Researcher: The target is a BON domain-containing protein from Motilibacter.

Target sequence: MSNWLTTARGNLVNLEQCVSIYVEQVPSDGAWGLRAEVVAGPANTVLGLGRFADEASARLALDAVRKRVAGLTSAHLDLRDEPSNW

Starting nanobody, numbered sequentially along the chain: QVQLVESGGGLVQAGGSLRLSCAASGAIGRIRYMTWFRQAPGKEREFVAAVKLSSGGTTYLPSVKGRFTISRDNAKNTVYLQMSSLKPEDTAVYYCGGINTDNPDDEDEIDYWGQGTQVTVSS

Modelled complex:
């Protein structure tokens, strides 16, 4: 498996296909989403990777993704293992 | 700021039809899907239907497929839910949702909610 991430909902996302990965606040309830735009055919897909109670937790998750993409860590990144994901 | 306003709910006899509308206004350019969810008394809110605004592609809860049709009018920024062959178990508050991701059946990913409109199906 090359550079895959397990999302908070248990889906697999290929990080090599991501155009951007970012955090943003969800307007409906004020939680913080970790989201990715992924190349998928003629138009990109936007996926929710994880959901966090506060900005700091979301940014820690984004930093973990950054380290994995940069090759600074080698372990599989599994967002289901983070109680702070919600 | 985004606002979603549902309309078209009401009381209808079993076997009847209703058309729900959801008008979107404000900074709506990032919305990728419009969805309908419903919540019956004592139940969790459940996904009903979604339409992708760019393509018109649709997805339905299996129990409503063939009876309900979601459609869009991008010129009016409005989404419709045509409900036919209504049953008492379709009684619920119906909520319009807007989502900035491609996870339209995930209640936790909905970015914007409407106020809800009551649908009551009598026997």

Modeller: Every structure and effect on binding described here comes from computation, not experiment.

Researcher: The first nanobody mutant combines R32E, D102G and P104F. R32 hydrogen-bonds to the target's N44 backbone and touches V46, D102 touches target T45 and hydrogen-bonds to the V46 backbone, and P104 has no stable contact.

Modeller: It scores below the starting design, which remains the current lead. No reliable pose emerges, so the cause is unclear, though reversing a charge and loosening the loop with glycine could both disturb the contacts around target V46.

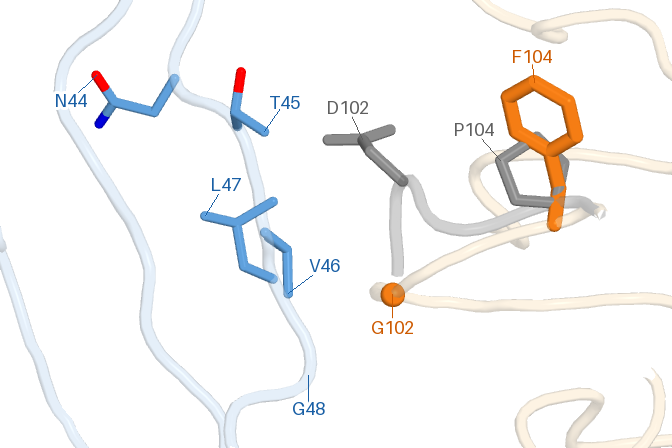
D102G and P104F are overlaid on the earlier pose near target N44 to G48, with old side chains gray, new ones orange and target residues blue. In every panel, a dashed line is a polar contact in that particular model; some don't hold up in repeat predictions, and the text doesn't count them.

Researcher: What about S55D, N103D and E109W? S55 makes no steady contact, N103 hydrogen-bonds to the target's G48 backbone, and E109 forms a salt bridge with target R35.

Modeller: This mutant scores far above the start and becomes the current lead. D55 has no partner, and D103 keeps the hydrogen bond. In CDR3, W109 lies against target V26, G33, R35, G48, G50 and R51, and binder D111 no longer sits near the like-charged target E24. Glycines leave backbone exposed for a broad ring to cover, making tryptophan the likeliest contributor, although the edits are not separated.

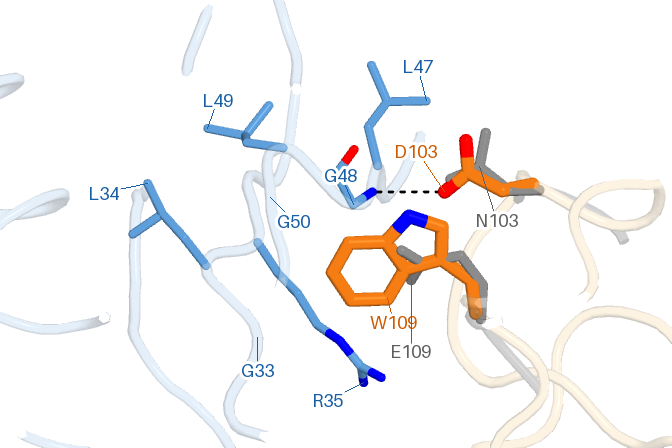
E109W and N103D are shown with target G33, R35, G48 and G50.

Researcher: Next come I110M and D111Y. Both original residues hydrogen-bond through their backbones to target S28, and D111 also touches target P27 and pairs with R35.

Modeller: The pair scores far below the current lead and cannot be placed with confidence. Tyrosine removes the charge facing target R35, a plausible cost, but methionine may contribute too.

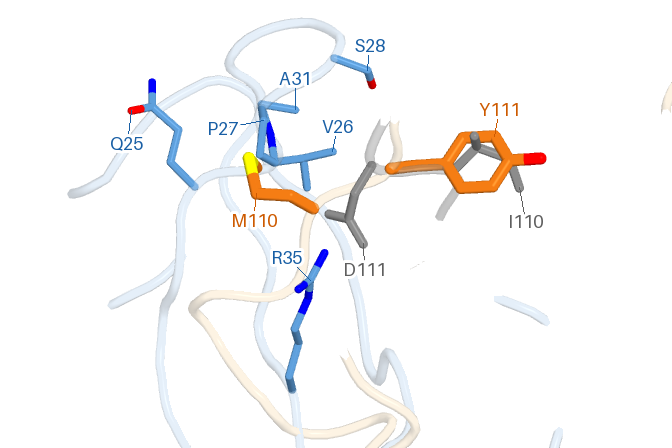
D111Y and I110M are overlaid on the earlier pose beside target P27, S28 and R35.

Researcher: And N100Y with D103G? N100 grazes target R35 and V46, while D103 bonds to the target's G48 backbone.

Modeller: That scores below the current lead. Y100 only brushes target E24, R35 and V46, and G103 loses the hydrogen bond. Binder R32 and D102 each give up a contact with target V46, suggesting that the loops settle less favorably.

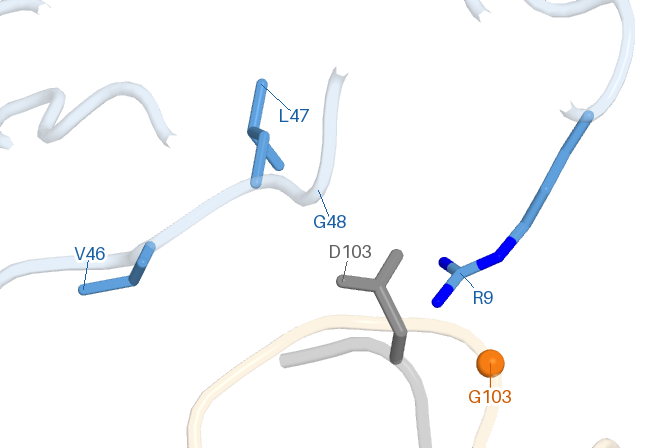
D103G is shown with target R9, V46, L47 and G48.

Researcher: How do R32V and D102N fare? The original residues meet the target along N44, T45 and V46.

Modeller: They score far below the current lead, with no dependable pose. Valine lacks arginine's reach and side-chain hydrogen bonding, and asparagine removes a charge; either could matter.

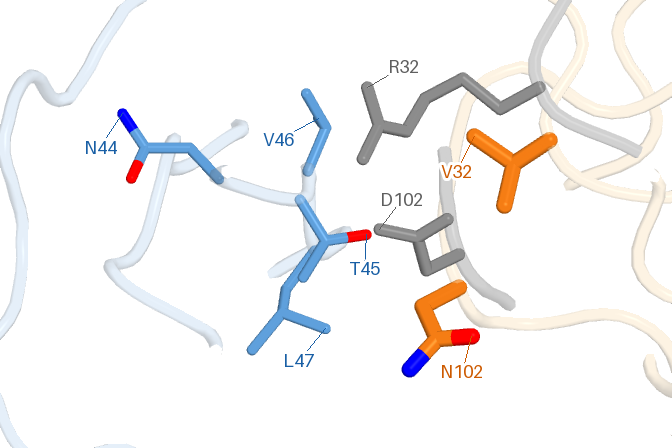
D102N and R32V appear beside target N44 to L47.

Researcher: Take R30N, T101L and W109H. R30 pairs with target E24 near R35, T101 rests on target R35, V46 and L47, and W109 covers the glycine-rich patch.

Modeller: This scores far below the current lead. Its placement is uncertain, so a lost salt bridge, crowding by leucine and a smaller ring are only candidate explanations.

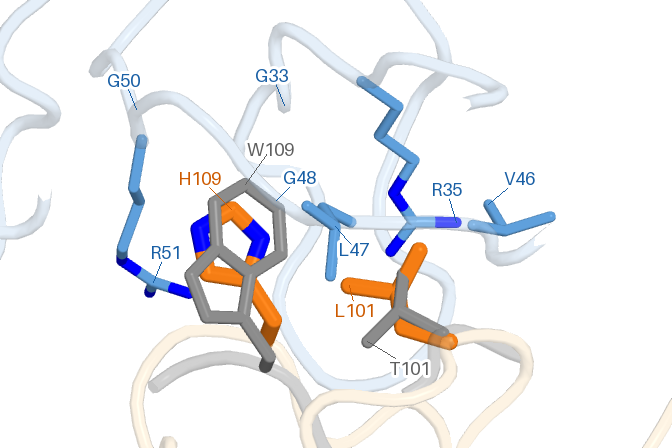
W109H and T101L are shown with target R35, V46, G48 and G50.

Researcher: What of D111E and Y112R? D111 contacts target P27, S28 and R35, and Y112 leans on P27.

Modeller: Together they score far below the current lead. E111 keeps aspartate's contacts, but R112 finds no steady partner. Binder T101 also loses target R35, and binder D103 loses target G48. Aromatic rings stack well on proline, so removing tyrosine may unsettle the loop, as might the longer glutamate.

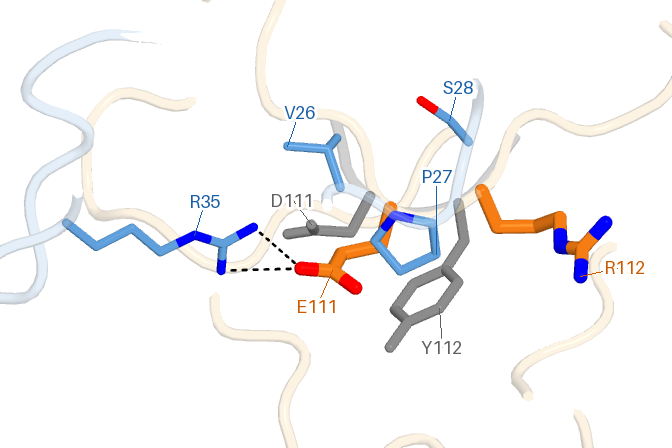
D111E and Y112R appear with target V26, P27, S28 and R35.

Researcher: And P104Y alone? This CDR3 proline has no lasting target contact.

Modeller: It scores level with the current lead and is not kept. Tyrosine finds no partner either, which probably explains the indifference.

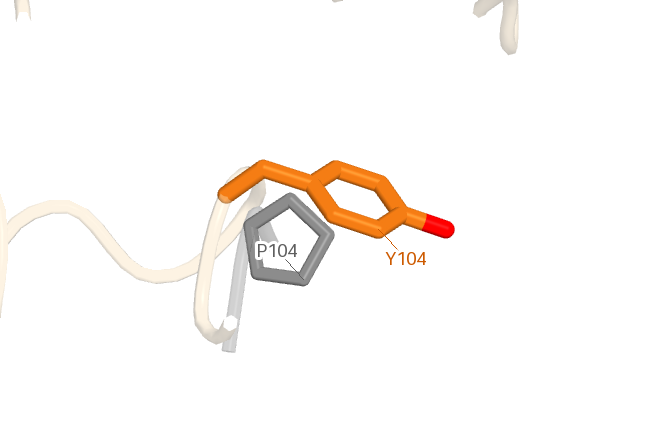
P104Y is shown with no target residue close enough to draw.

Researcher: What does Y112N do, replacing the ring against target P27?

Modeller: On its own, it scores far below the current lead. N112 merely skims target S28. Binder N100 gains a hydrogen bond to target R35, but binder T101 and D111 lose that arginine, and D103 loses its bond to target G48. The ring on proline therefore seems to position much of CDR3.

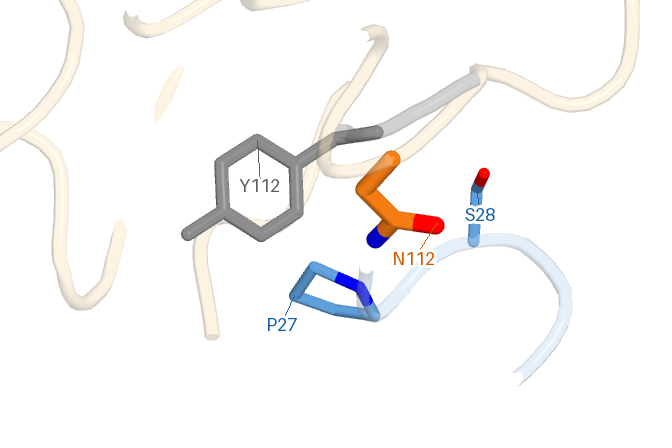
Y112N is shown beside target P27 and S28.

Researcher: How about I99S, at a CDR3 position without steady target contact?

Modeller: It scores above the current lead and is carried forward. Serine makes no steady contact either, so the contacts do not explain the gain.

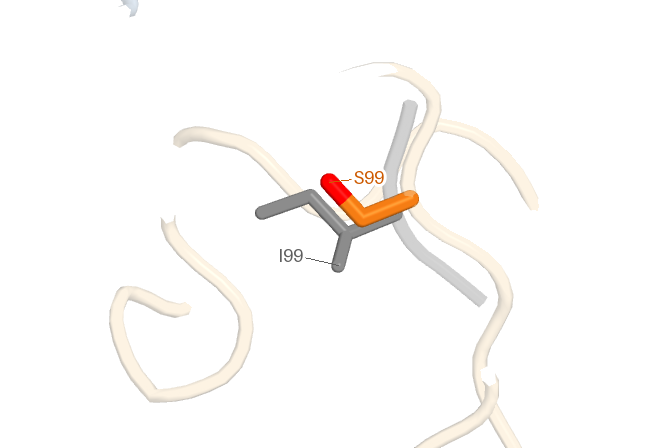
I99S is shown without any target residue in drawing range.

Researcher: W109Y changes the ring lying on target G33, R35, G48, G50 and R51. What happens?

Modeller: The mutant scores far below the current lead. Tyrosine reaches only target G48 and G50, and binder D111 again sits near target E24. This isolated edit suggests that the patch needs tryptophan's breadth, beyond aromatic character alone.

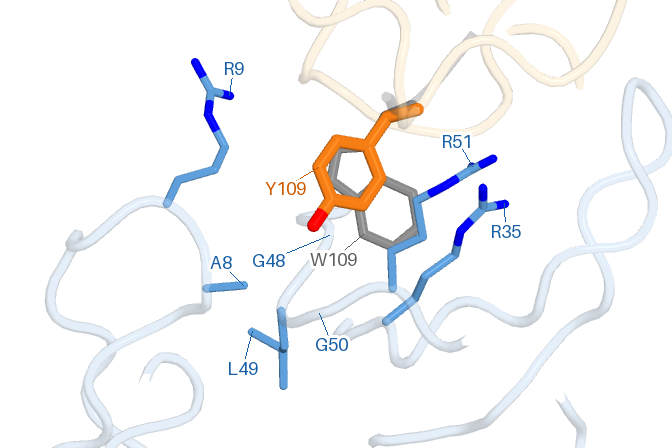
W109Y appears with target R35, G48, G50 and R51.

Researcher: Consider R32Y, D103S and D108F. R32 contacts target N44 and V46, D103 bonds to target G48, and D108 rests on target R51, hydrogen-bonding to it through its own backbone.

Modeller: The combination scores far below the current lead. F108 keeps target R51 and adds A8, R9 and W86, while Y32 touches target T45 and V46. However, the bonds to target N44 and G48 disappear, along with the bond from binder D102's side chain to target V46. The added packing apparently cannot offset the lost polar contacts.

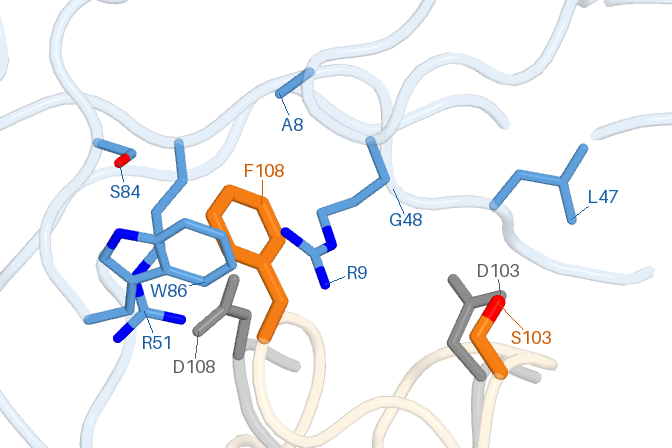
D108F and D103S are shown with target A8, R9, G48, R51 and W86.

Researcher: What about G29S with N100R? G29 in CDR1 has no stable contact, and N100 lightly touches target R35 and V46.

Modeller: This scores above the current lead and replaces it. S29 stays unengaged, while R100 forms a salt bridge with target E24 and hydrogen-bonds to the Q25 backbone, despite the like-charged target R35 nearby. Binder D108 also pairs with target R9. Arginine's reach and charge probably help, though its effect is not isolated.

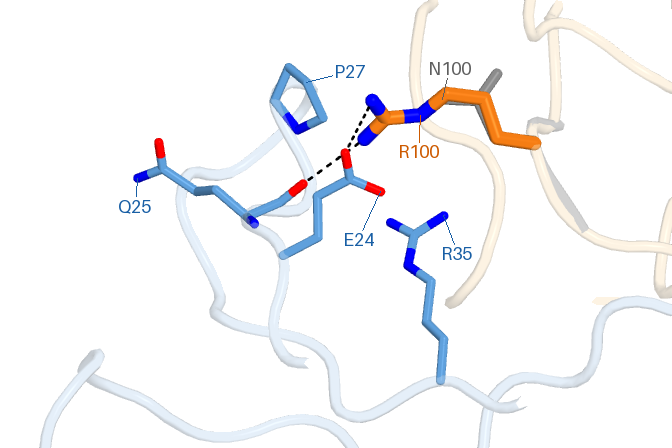
N100R appears with target E24, Q25, P27 and R35.

Researcher: And D102T, where aspartate touches target T45 and bonds to the V46 backbone?

Modeller: It scores below the current lead. Threonine preserves those contacts, so they offer no explanation. Binder D108 loses its salt bridge with target R9, hinting at an indirect effect on the loop.

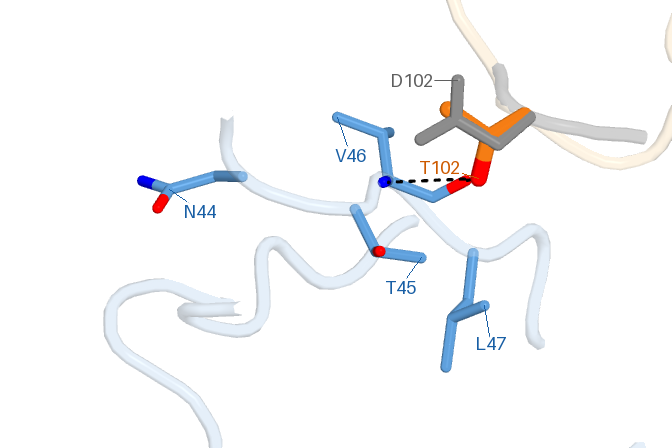
D102T is shown alongside target N44 to L47.

Researcher: How does G57S fare? This CDR2 glycine has no regular target partner.

Modeller: It scores about the same as the current lead, so glycine stays. Serine also makes no steady contact, consistent with a position outside the interface.

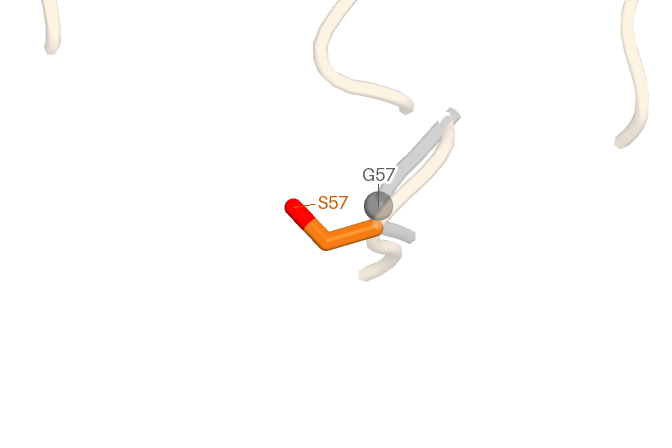
G57S is shown with no target residue near enough to include.

Researcher: What about R30K and R32I? R30 pairs with target E24, and R32 bonds to the target's N44 backbone while touching V46.

Modeller: They score below the current lead. K30 retains the salt bridge and I32 still touches target V46, but the N44 bond is gone, plausibly because isoleucine's side chain has no donor. Binder D102 trades a bond to target V46 for one to T45, and binder D108 loses target R9.

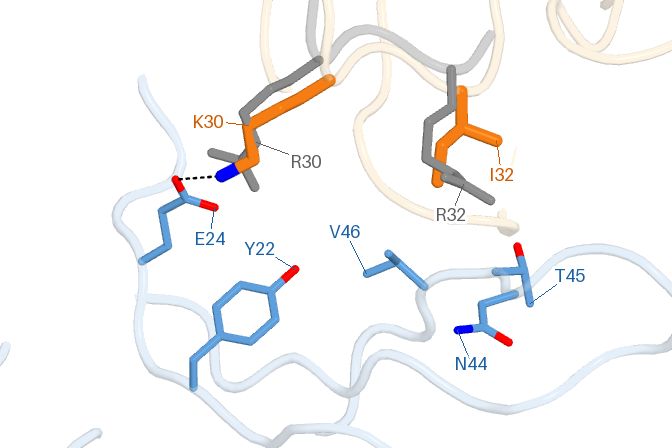
R32I and R30K appear with target E24, N44, T45 and V46.

Researcher: Which design is best overall?

Modeller: The one carrying G29S, S55D, I99S, N100R, N103D and E109W. It scores far above the start and has a confidently predicted interface.

Its sequence: QVQLVESGGGLVQAGGSLRLSCAASGAISRIRYMTWFRQAPGKEREFVAAVKLSDGGTTYLPSVKGRFTISRDNAKNTVYLQMSSLKPEDTAVYYCGGSRTDDPDDEDWIDYWGQGTQVTVSS

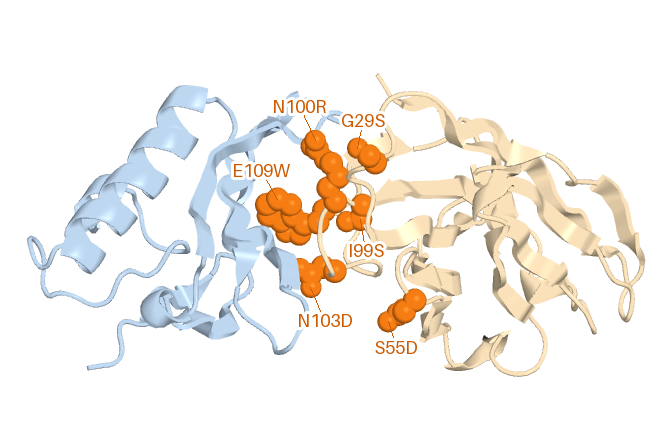
The whole final complex shows the target in pale blue, the binder in pale orange and side chains differing from the start as orange spheres.

Researcher: What does this target want from a binder?

Modeller: The predictions favor an interface carried by CDR3. The clearest preferences are for broad W109 over the target's glycine-rich strands and aromatic Y112 against target P27. Around them, the best design matches charges: binder R30 and R100 face target E24, binder D111 faces target R35, and binder D106 and D108 face target R9. Along target N44 to V46, it keeps the binder's long hydrogen-bond donor R32, compact T101 and acidic D102, although the first two are changed only alongside other edits.

The predictions argue against a smaller ring at binder position 109, a nonaromatic polar residue at 112, replacing aspartate at 102, and trading hydrogen bonds to the target's backbone for extra hydrophobic bulk.